Changes to a Nanobody Facing a Metalloprotease

An arginine near the start of the target chain gave this site its most distinctive feature: a positive charge on a strand, beside a largely greasy surface built from two helices. The target was a metalloprotease, one of the enzymes that use a bound metal ion to cut proteins. The binder was a nanobody, a single antibody domain that grips with three loops, CDR1 to CDR3. Both chains were numbered sequentially.

Target: MGVRVRTAVTPNGWWGAYDHRRRLITLRPGLGPIQLKCTLMHELGHAHYGHTGVTGKQEALANRWAAYRLIDFEDMLEVASVEQSSTGVAAALEVMPDVLETYLQLLTRAQLGALRSAALSRVA

Starting binder: DVQLVESGGGLVQPGGSLRLSCAASGRVSSNTTFGWFRQAPGKAREFVVAILIGGAINDAVSLEGRFTISRDNAKNTVYLQINSLRPEDTAVYYCASTTQLDVEPLIREGGWDYWGQGTLVTVSS

Folding the sequences together gives this model.
Amino acid sequence: MGVRVRTAVTPNGWWGAYDHRRRLITLRPGLGPIQLKCTLMHELGHAHYGHTGVTGKQEALANRWAAYRLIDFEDMLEVASVEQSSTGVAAALEVMPDVLETYLQLLTRAQLGALRSAALSRVA
Amino acid sequence: DVQLVESGGGLVQPGGSLRLSCAASGRVSSNTTFGWFRQAPGKAREFVVAILIGGAINDAVSLEGRFTISRDNAKNTVYLQINSLRPEDTAVYYCASTTQLDVEPLIREGGWDYWGQGTLVTVSS
């Protein structure tokens, strides 16, 4: 069974919510495109894990699941070779800055090394 | 540019099932949303169902879950499974795609960038 999505008012003005009993994601109206993409993938993370509550651990798992799917490492390498700031990198990857921050915490030492090498190859 | 080609339409009996295919080619982004619309004779084009990034589904409540969308990313192909067919399901079915990320515009024709030419489904009474 697939996970369904709708746009509607969310509890407490949250950007998104996931109801596992209904297999339903609700997204707040008026989100910008990048906010919406990141929020949708976060809620899909809750669906992946079958979350039924709201805890810090559940949020962290959903954040990590989403970051890994929103950012492709080869794209990260390419962007790192031309962008000097984390804000610039997040914009080029079309993700919220906190998604980029989460993604960087998930990288291996080898991947971090490759990123440092790509950053050093910048013209500037 | 994205090109969309529907297939699988035809004549079916009420209560039957049919699977439509939509082959996508060209510059198909990983952020692409696909959807199905239909247009009965003399009526406006009507939203049926969409599949978003990550596999999330947005479907028309009035169709009561009889229409199931799926996608095969390796083949860039989208499917529409239509079950429990009724005479009122007779229409030309259109595949559509968009890279715009908002969910709310998907129920309207204007929310979509590319369209196929359609495939006719006829449900005889």
């Amino acid at each position: 069974m697939g996970v369904r999505v709708r746009t509607a008012v969310t509890p407490n003005g949250w950007w998104g919510a996931y109801d596992h009993r209904r297999r339903l994601i609700t997204l707040r109206p008026g989100l910008g495109p990048i906010q919406l993409k990141c929020t949708l993938m976060h809620e899909l993370g809750h669906a992946h894990y079958g979350h039924t509550g709201v805890t810090g651990k559940q949020e962290a798992l959903a954040n990590r699941w989403a970051a890994y799917r929103l950012i492709d490492f080869e794209d990260m390498l390419e962007v790192a070779s031309v962008e000097q700031s984390s804000t610039g990198v997040a914009a080029a990857l079309e993700v919220m800055p906190d998604v980029l921050e989460t993604y960087l915490q998930l990288l291996t030492r080898a991947q971090l090394g490759a990123l440092r090498s790509a950053a050093l190859s910048r013209v500037a | 540019d994205v090109q969309l080609v529907e297939s699988g339409g035809g004549l079916v009996q009420p209560g039957g099932s049919l699977r439509l295919s939509c082959a996508a080619s060209g510059r198909v982004s990983s952020n692409t949303t696909f959807g199905w619309f239909r247009q009965a004779p003399g009526k406006a084009r009507e939203f049926v169902v969409a599949i978003l990034i990550g596999g999330a589904i947005n479907d028309a409540v009035s169709l009561e879950g009889r229409f199931t969308i799926s996608r095969d990313n390796a083949k860039n192909t989208v499917y529409l499974q239509i079950n429990s067919l009724r005479p009122e399901d007779t229409a030309v079915y259109y595949c559509a795609s968009t890279t715009q990320l908002d969910v709310e515009p998907l129920i309207r024709e204007g929310g979509w960038d590319y369209w196929g030419q359609g495939t006719l489904v006829t449900v005889s009474s």

In the starting model, the binder's Asp59 formed a salt bridge with that arginine, Arg4. Nearby in CDR2, Leu52, Ile53 and Ala56 covered target residues Val5, Lys37, Leu40 and Met41, while Ile57 made backbone hydrogen bonds with Val3 and Val5. Leu101 in CDR3 lay against Lys37. All structures and outcomes described here were computed, not measured, so whether any of these designs truly binds is unknown. Each mutant was built from the running best and compared with it.

Mutant 1. Ile53Leu changed a CDR2 residue that sat against the target's Lys37, Leu40 and Met41. With Ile53Leu introduced, the predicted affinity of the binder for the target held about steady, and the running best was kept. Leu53 touched the same three residues. Leucine and isoleucine are equally large and equally greasy, which probably explains the small effect.

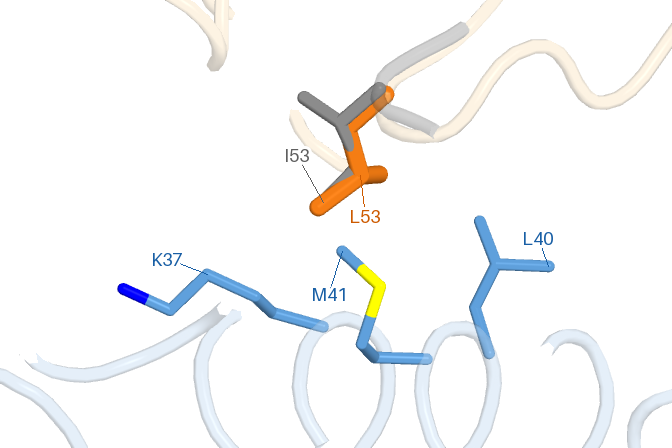
Ile53Leu beside target residues Lys37, Leu40 and Met41, with the old side chain gray, the new one orange and the target blue. Dashes in these pictures mark polar contacts in a single prediction; the text goes by what most predictions agree on, which may be fewer bonds.

Mutant 2. Asn31Lys altered CDR1, where asparagine only grazed the target's Lys37 and Glu94. The complex between the target and the Asn31Lys variant was predicted to bind less tightly than the running best, so the change was dropped. Lys31 held no lasting contact with the target. A second positive charge near Lys37 may have been unwelcome, even with Glu94 close by.

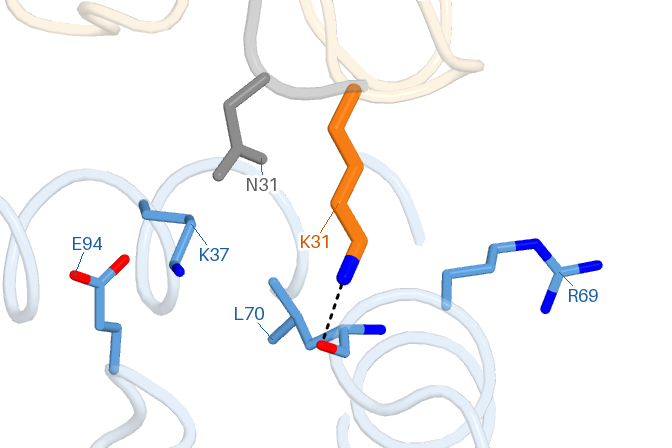
Asn31Lys with target residues Lys37, Arg69, Leu70 and Glu94.

Mutant 3. Leu101Tyr replaced the CDR3 leucine that rested on the target's Lys37. Following Leu101Tyr, predicted binding to the target was essentially unaltered, and the running best stayed in place. Tyr101 still covered Lys37 and also reached Leu36. The larger aromatic ring seemed to be tolerated here, but its extra contact brought no clear gain.

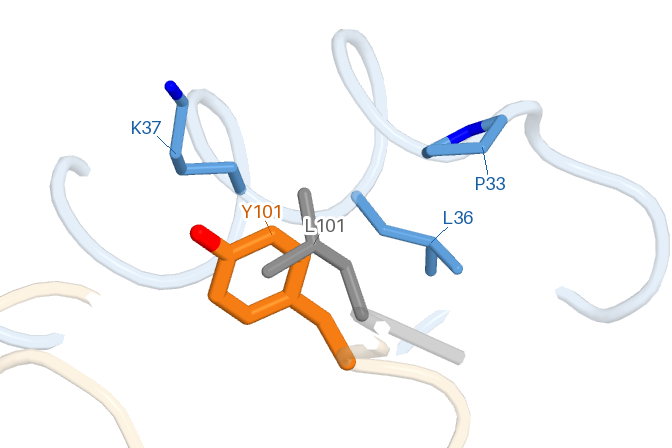
Leu101Tyr with target residues Pro33, Leu36 and Lys37.

Mutant 4. Ile57His + Leu101Ile changed two loops at once. Ile57 supplied the backbone hydrogen bonds with Val3 and Val5, and Leu101 lay on Lys37. With both changes introduced, the predicted affinity fell sharply, and neither was kept. The model gave no trustworthy placement for the mutant, so its new contacts could not be read. Histidine's polarity may have suited position 57 poorly, but the pair was never separated.

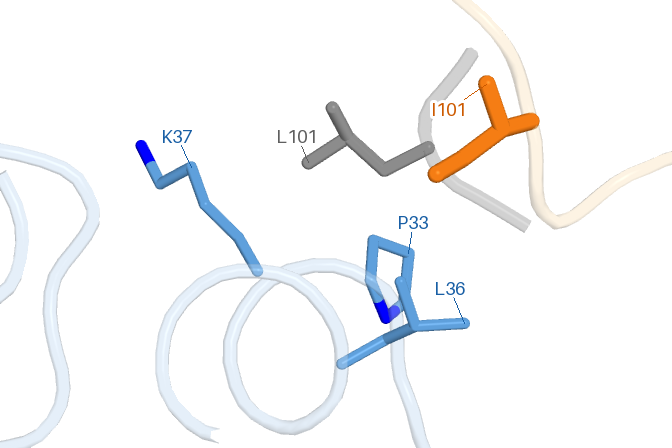
Leu101Ile, laid onto the earlier design's pose, with target residues Pro33, Leu36 and Lys37.

Mutant 5. Gly54Asn + Ile57Tyr altered two CDR2 positions. Gly54 just brushed the target's Leu44, while Ile57 made its backbone hydrogen bonds with Val3 and Val5. The complex with this double variant was predicted to bind far less tightly than the running best, which remained unchanged. No dependable binding arrangement emerged, so the contacts could not say which change did the harm.

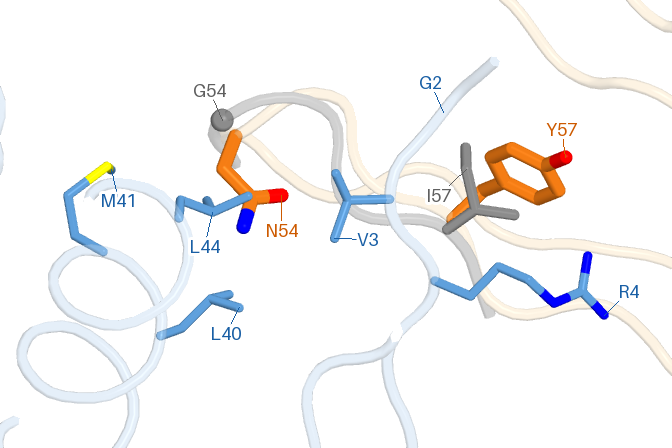
Gly54Asn and Ile57Tyr, laid onto the earlier design's pose, with target residues Gly2, Val3, Arg4, Leu40, Met41 and Leu44.

Mutant 6. Asn58Asp + Asp102Asn added an acid in CDR2 and removed one in CDR3. Asn58 had slight contact with the target's Val5, and Asp102 with Leu31 and Leu36. Following these changes, predicted binding was greatly reduced, and both were discarded. The binding position became uncertain. The net charge was the same, so any charge effect would have come from where the acid sat, and the two changes could not be told apart.

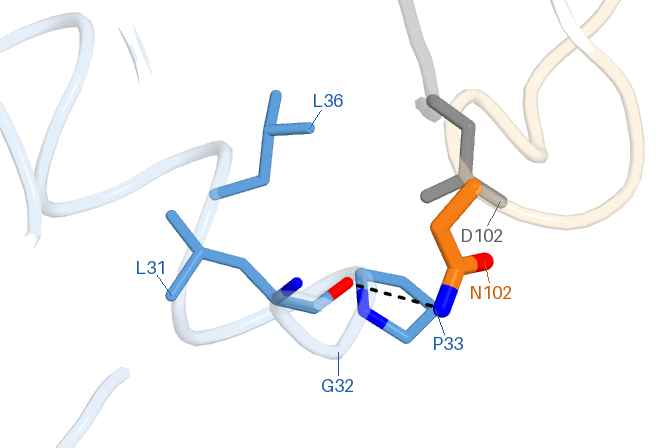
Asp102Asn with target residues Leu31, Gly32, Pro33 and Leu36.

Mutant 7. Asn58Leu + Leu101Glu exchanged a polar residue for a greasy one in CDR2 and did the reverse in CDR3. Asn58 skimmed Val5, and Leu101 covered Lys37. With the pair introduced, the predicted affinity dropped by a large margin, and the running best was retained. A glutamate might have been expected to pair with Lys37, but the model offered no settled pose in which to see it. The contacts left the result unexplained.

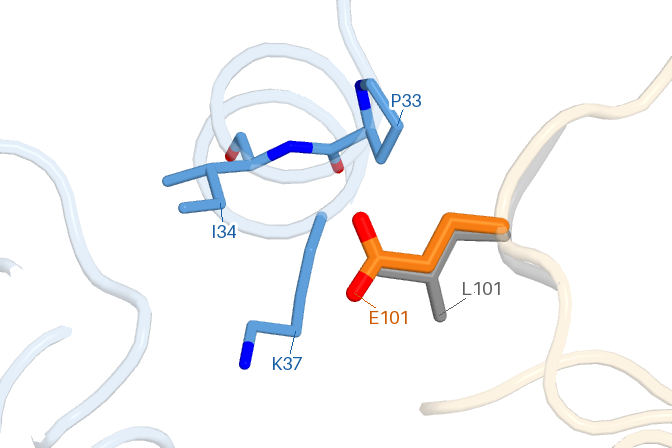
Leu101Glu, laid onto the earlier design's pose, with target residues Pro33, Ile34 and Lys37.

Mutant 8. Ala56Leu + Asp102Trp enlarged two side chains. Ala56 sat against the target's Val5, and Asp102 lightly met Leu31 and Leu36. The complex with this variant was predicted to bind much less tightly than the running best, so neither change went forward. Its placement on the target was unreliable. Added bulk may have crowded the interface, though which side chain was responsible remained open.

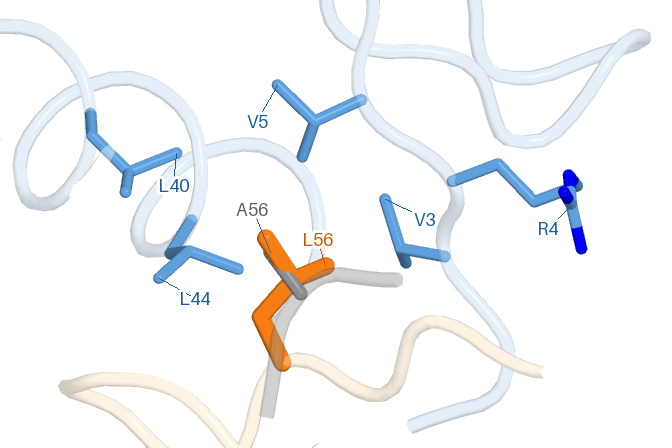
Ala56Leu with target residues Val3, Arg4, Val5, Leu40 and Leu44.

Mutant 9. Gly54Glu gave a side chain to a CDR2 glycine that had only slight contact with the target's Leu44. Following Gly54Glu, predicted binding to the target was enhanced, and this mutant became the running best. Glu54 lay against Met41, Leu44 and Trp65 and formed a salt bridge with Arg69. Asn58 gained a hydrogen bond to the backbone of Val5, and Asp102 settled on Leu36. In exchange, Leu52 lost Val5 and Leu40, and Ile53 lost Lys37. The likely reason was the new pairing of opposite charges.

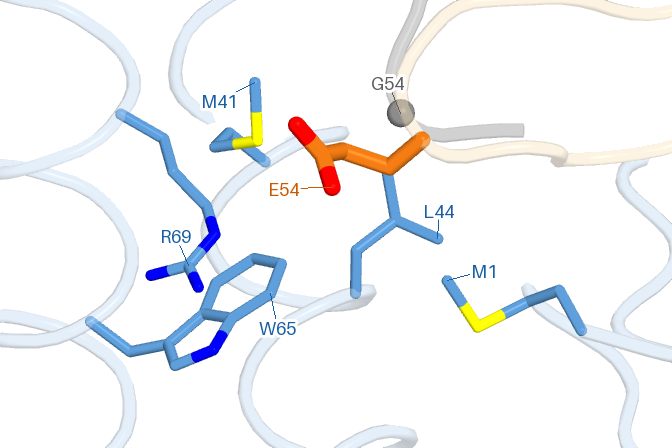
Gly54Glu with target residues Met1, Met41, Leu44, Trp65 and Arg69.

Mutant 10. Ile53Val + Glu54Trp changed neighbors in CDR2. Ile53 now covered Leu40 and Met41, while Glu54 touched Met41, Leu44 and Trp65 and paired with Arg69. With both changes introduced, the predicted affinity fell steeply, and the running best stood. The model could not place the mutant with confidence. Tryptophan cannot replace glutamate's negative charge, a plausible cause, but the smaller Val53 may also have contributed.

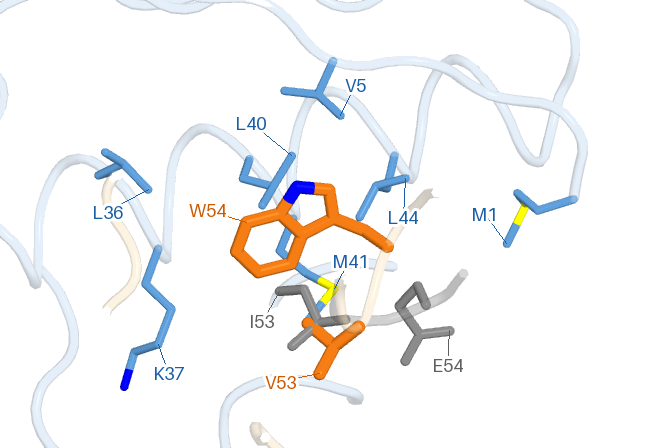
Ile53Val and Glu54Trp, laid onto the earlier design's pose, with target residues Met1, Val5, Leu36, Lys37, Leu40, Met41 and Leu44.

Mutant 11. Gly55His changed the glycine next to Glu54, which made only faint contact with the target's Val3. The complex with the Gly55His variant was predicted to bind far less tightly than the running best, and the glycine was restored. No convincing pose was found. Since this change was made alone, the loss belonged to it, perhaps because histidine was too bulky for a place that had held no side chain.

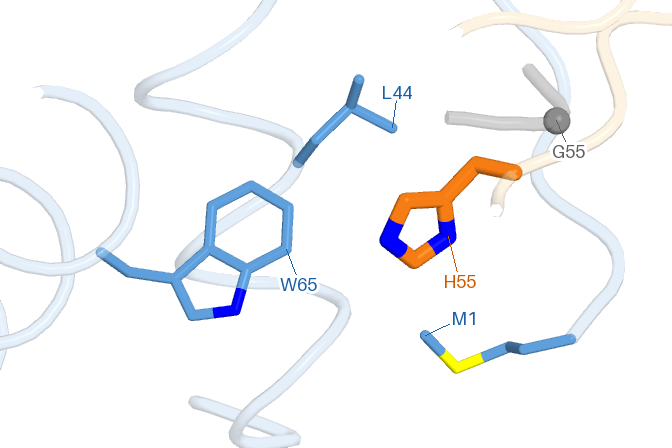
Gly55His with target residues Met1, Leu44 and Trp65.

Mutant 12. Glu54Ile + Asp102Gly removed two acids. Glu54 held the salt bridge with Arg69 and its contacts with Met41, Leu44 and Trp65, and Asp102 rested on Leu36. Following these changes, predicted binding was severely reduced, and neither was adopted. The resulting pose was too uncertain to interpret. Loss of the charge facing Arg69 probably hurt, with an unknown share due to Gly102.

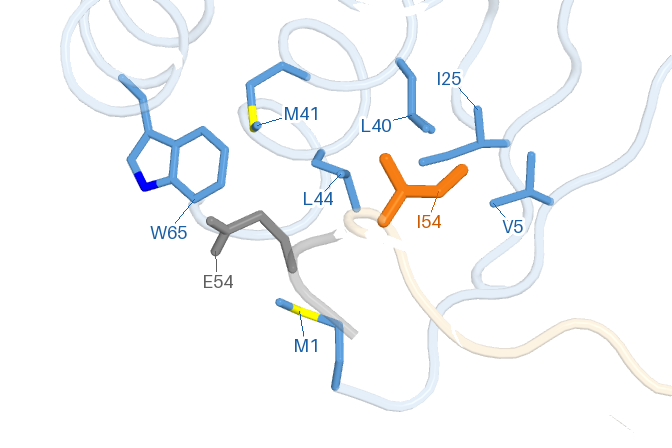
Glu54Ile, laid onto the earlier design's pose, with target residues Met1, Val5, Ile25, Leu40, Met41, Leu44 and Trp65.

Mutant 13. Glu54Val + Ile57Met again put a greasy residue in place of the glutamate that paired with Arg69, and it also changed the residue whose backbone bonded with Val3 and Val5. With the pair introduced, the predicted affinity fell heavily, and the running best was unchanged. The mutant had no well-defined position on the target. Valine, like isoleucine, carries no charge to offer Arg69, but Met57 may have shared the blame.

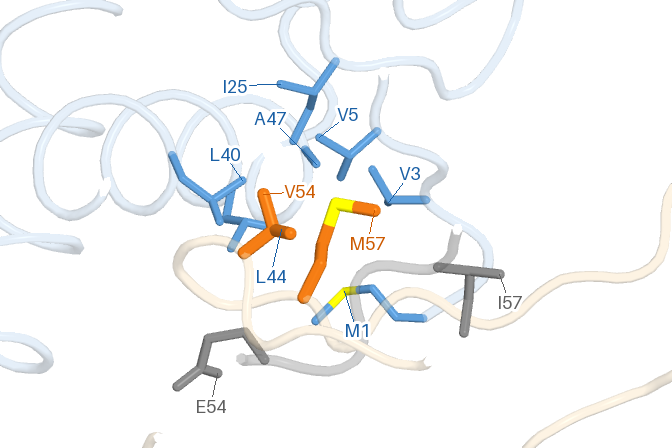
Glu54Val and Ile57Met, laid onto the earlier design's pose, with target residues Met1, Val3, Val5, Ile25, Leu40, Leu44 and Ala47.

Mutant 14. Leu52Asn + Glu54Ile combined a residue that no longer had a steady target contact with the glutamate that bridged to Arg69. The complex with this variant was predicted to bind far less tightly than the running best, so both changes were set aside. Again the pose could not be trusted. The missing negative charge was the likelier cause, as Leu52 had little contact to lose, but this was not tested separately.

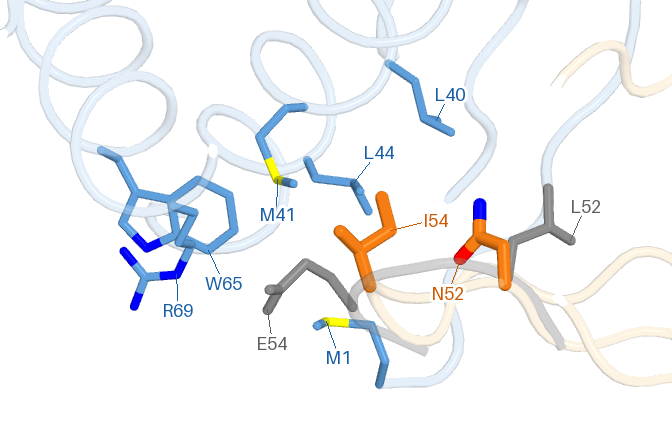
Leu52Asn and Glu54Ile, laid onto the earlier design's pose, with target residues Met1, Leu40, Met41, Leu44, Trp65 and Arg69.

Mutant 15. Ile53Leu + Asn58His revisited position 53, now with Glu54 in place. Ile53 covered Leu40 and Met41, and the side chain of Asn58 hydrogen-bonded to the backbone of Val5. Following these changes, predicted binding was enhanced, and the double mutant became the running best. Leu53 and His58 kept those contacts, while Asp102 gained a hydrogen bond to Thr7. Histidine, also polar, could evidently preserve the bond to Val5, but the gain could not be assigned to either change.

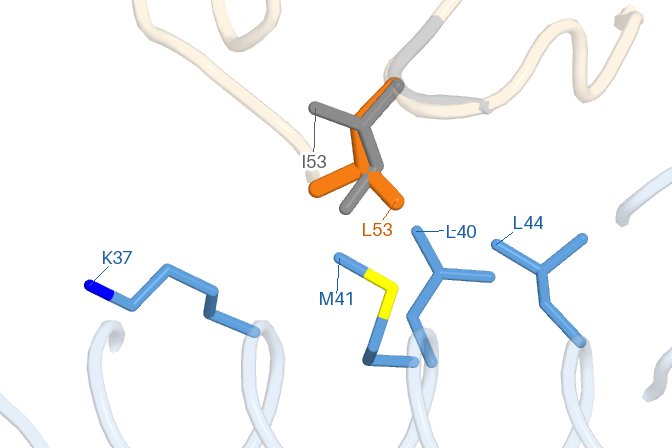
Ile53Leu with target residues Lys37, Leu40, Met41 and Leu44.

Mutant 16. Ile57Asn tested position 57 alone, where isoleucine's backbone bonded with Val3 and Val5. With Ile57Asn introduced, the predicted affinity fell dramatically, and isoleucine was kept. Asn57 retained both backbone partners. Elsewhere, Leu52 met Leu40, Ala56 met Val5 and Glu54 met Arg69, but Glu54 lost Leu44 and Asp102 lost Thr7 and Leu36. The backbone bonds were evidently not enough, and a small polar side chain probably suited this spot poorly.

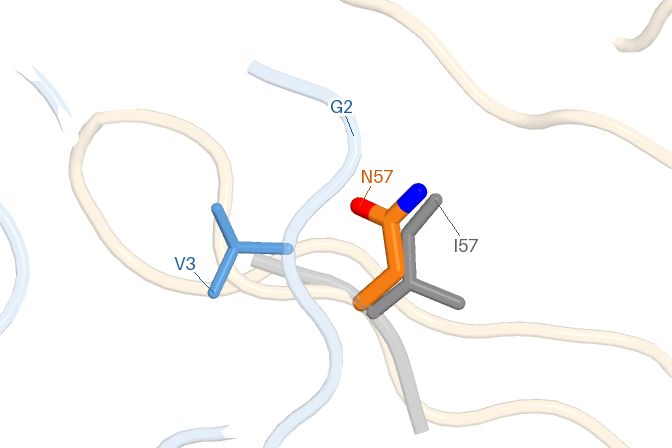
Ile57Asn with target residues Gly2 and Val3.

Mutant 17. Asn31Met + Ile57Phe paired a CDR1 residue that had no steady target contact with the CDR2 residue that bonded through its backbone to Val3 and Val5. The complex with this variant was predicted to bind more tightly than the running best, and it took over that place. Phe57 kept the backbone bonds and covered Gly2, Val3 and Arg4. Met31 lightly touched Met41, Arg69 and Leu70. Ala56 reached Leu44, while Asp102 lost its bond to Thr7. The broad, greasy ring probably helped, but Met31 may have contributed too.

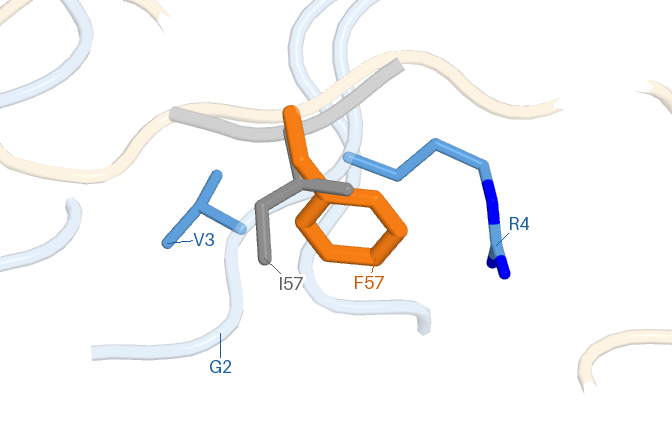
Ile57Phe with target residues Gly2, Val3 and Arg4.

This last mutant was the best overall, with predicted binding far stronger than that of the starting design. It carried Asn31Met, Ile53Leu, Gly54Glu, Ile57Phe and Asn58His.

Final binder: DVQLVESGGGLVQPGGSLRLSCAASGRVSSMTTFGWFRQAPGKAREFVVAILLEGAFHDAVSLEGRFTISRDNAKNTVYLQINSLRPEDTAVYYCASTTQLDVEPLIREGGWDYWGQGTLVTVSS

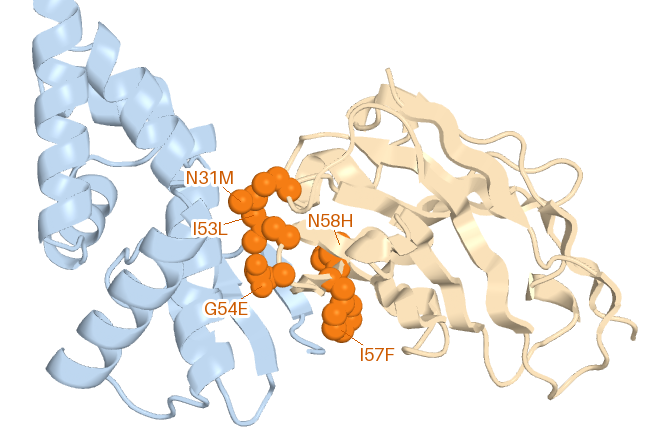
The whole final complex, with the target pale blue, the binder pale orange and the side chains that differ from the start shown as orange spheres.

What this target wanted from a binder, according to the predictions, was a CDR2 that combined greasy cover with well-placed polar groups. Position 53 favored a large greasy residue over Leu40 and Met41, and leucine and isoleucine performed alike when compared directly. Position 54 favored glutamate. It helped on its own, and every uncharged replacement failed, though always alongside another change. Its salt bridge with Arg69 was absent from the final model's contacts, but its cover of Met41, Leu44 and Trp65 remained.

Position 57 needed more than its backbone bonds with Val3 and Val5. Asparagine alone was harmful, and phenylalanine appeared in the best design. Histidine, tyrosine and methionine failed only in combinations, so they were not cleanly ruled out. Position 58 favored a polar side chain able to bond to Val5's backbone, as asparagine and histidine did. Asp59, never changed, kept its salt bridge with Arg4 and was best preserved.

In CDR3, position 101 accepted leucine or tyrosine near Leu36 and Lys37. Asp102 lay on Leu36 in the final model, and Val103 covered Val5 and Arg6. Replacements of Asp102 failed only in company, so keeping it was the cautious choice.

The clearest things to avoid were histidine at Gly55, asparagine at position 57 and, less severely, lysine at position 31. Enlarging Ala56 also looked risky, though that change was never tested alone.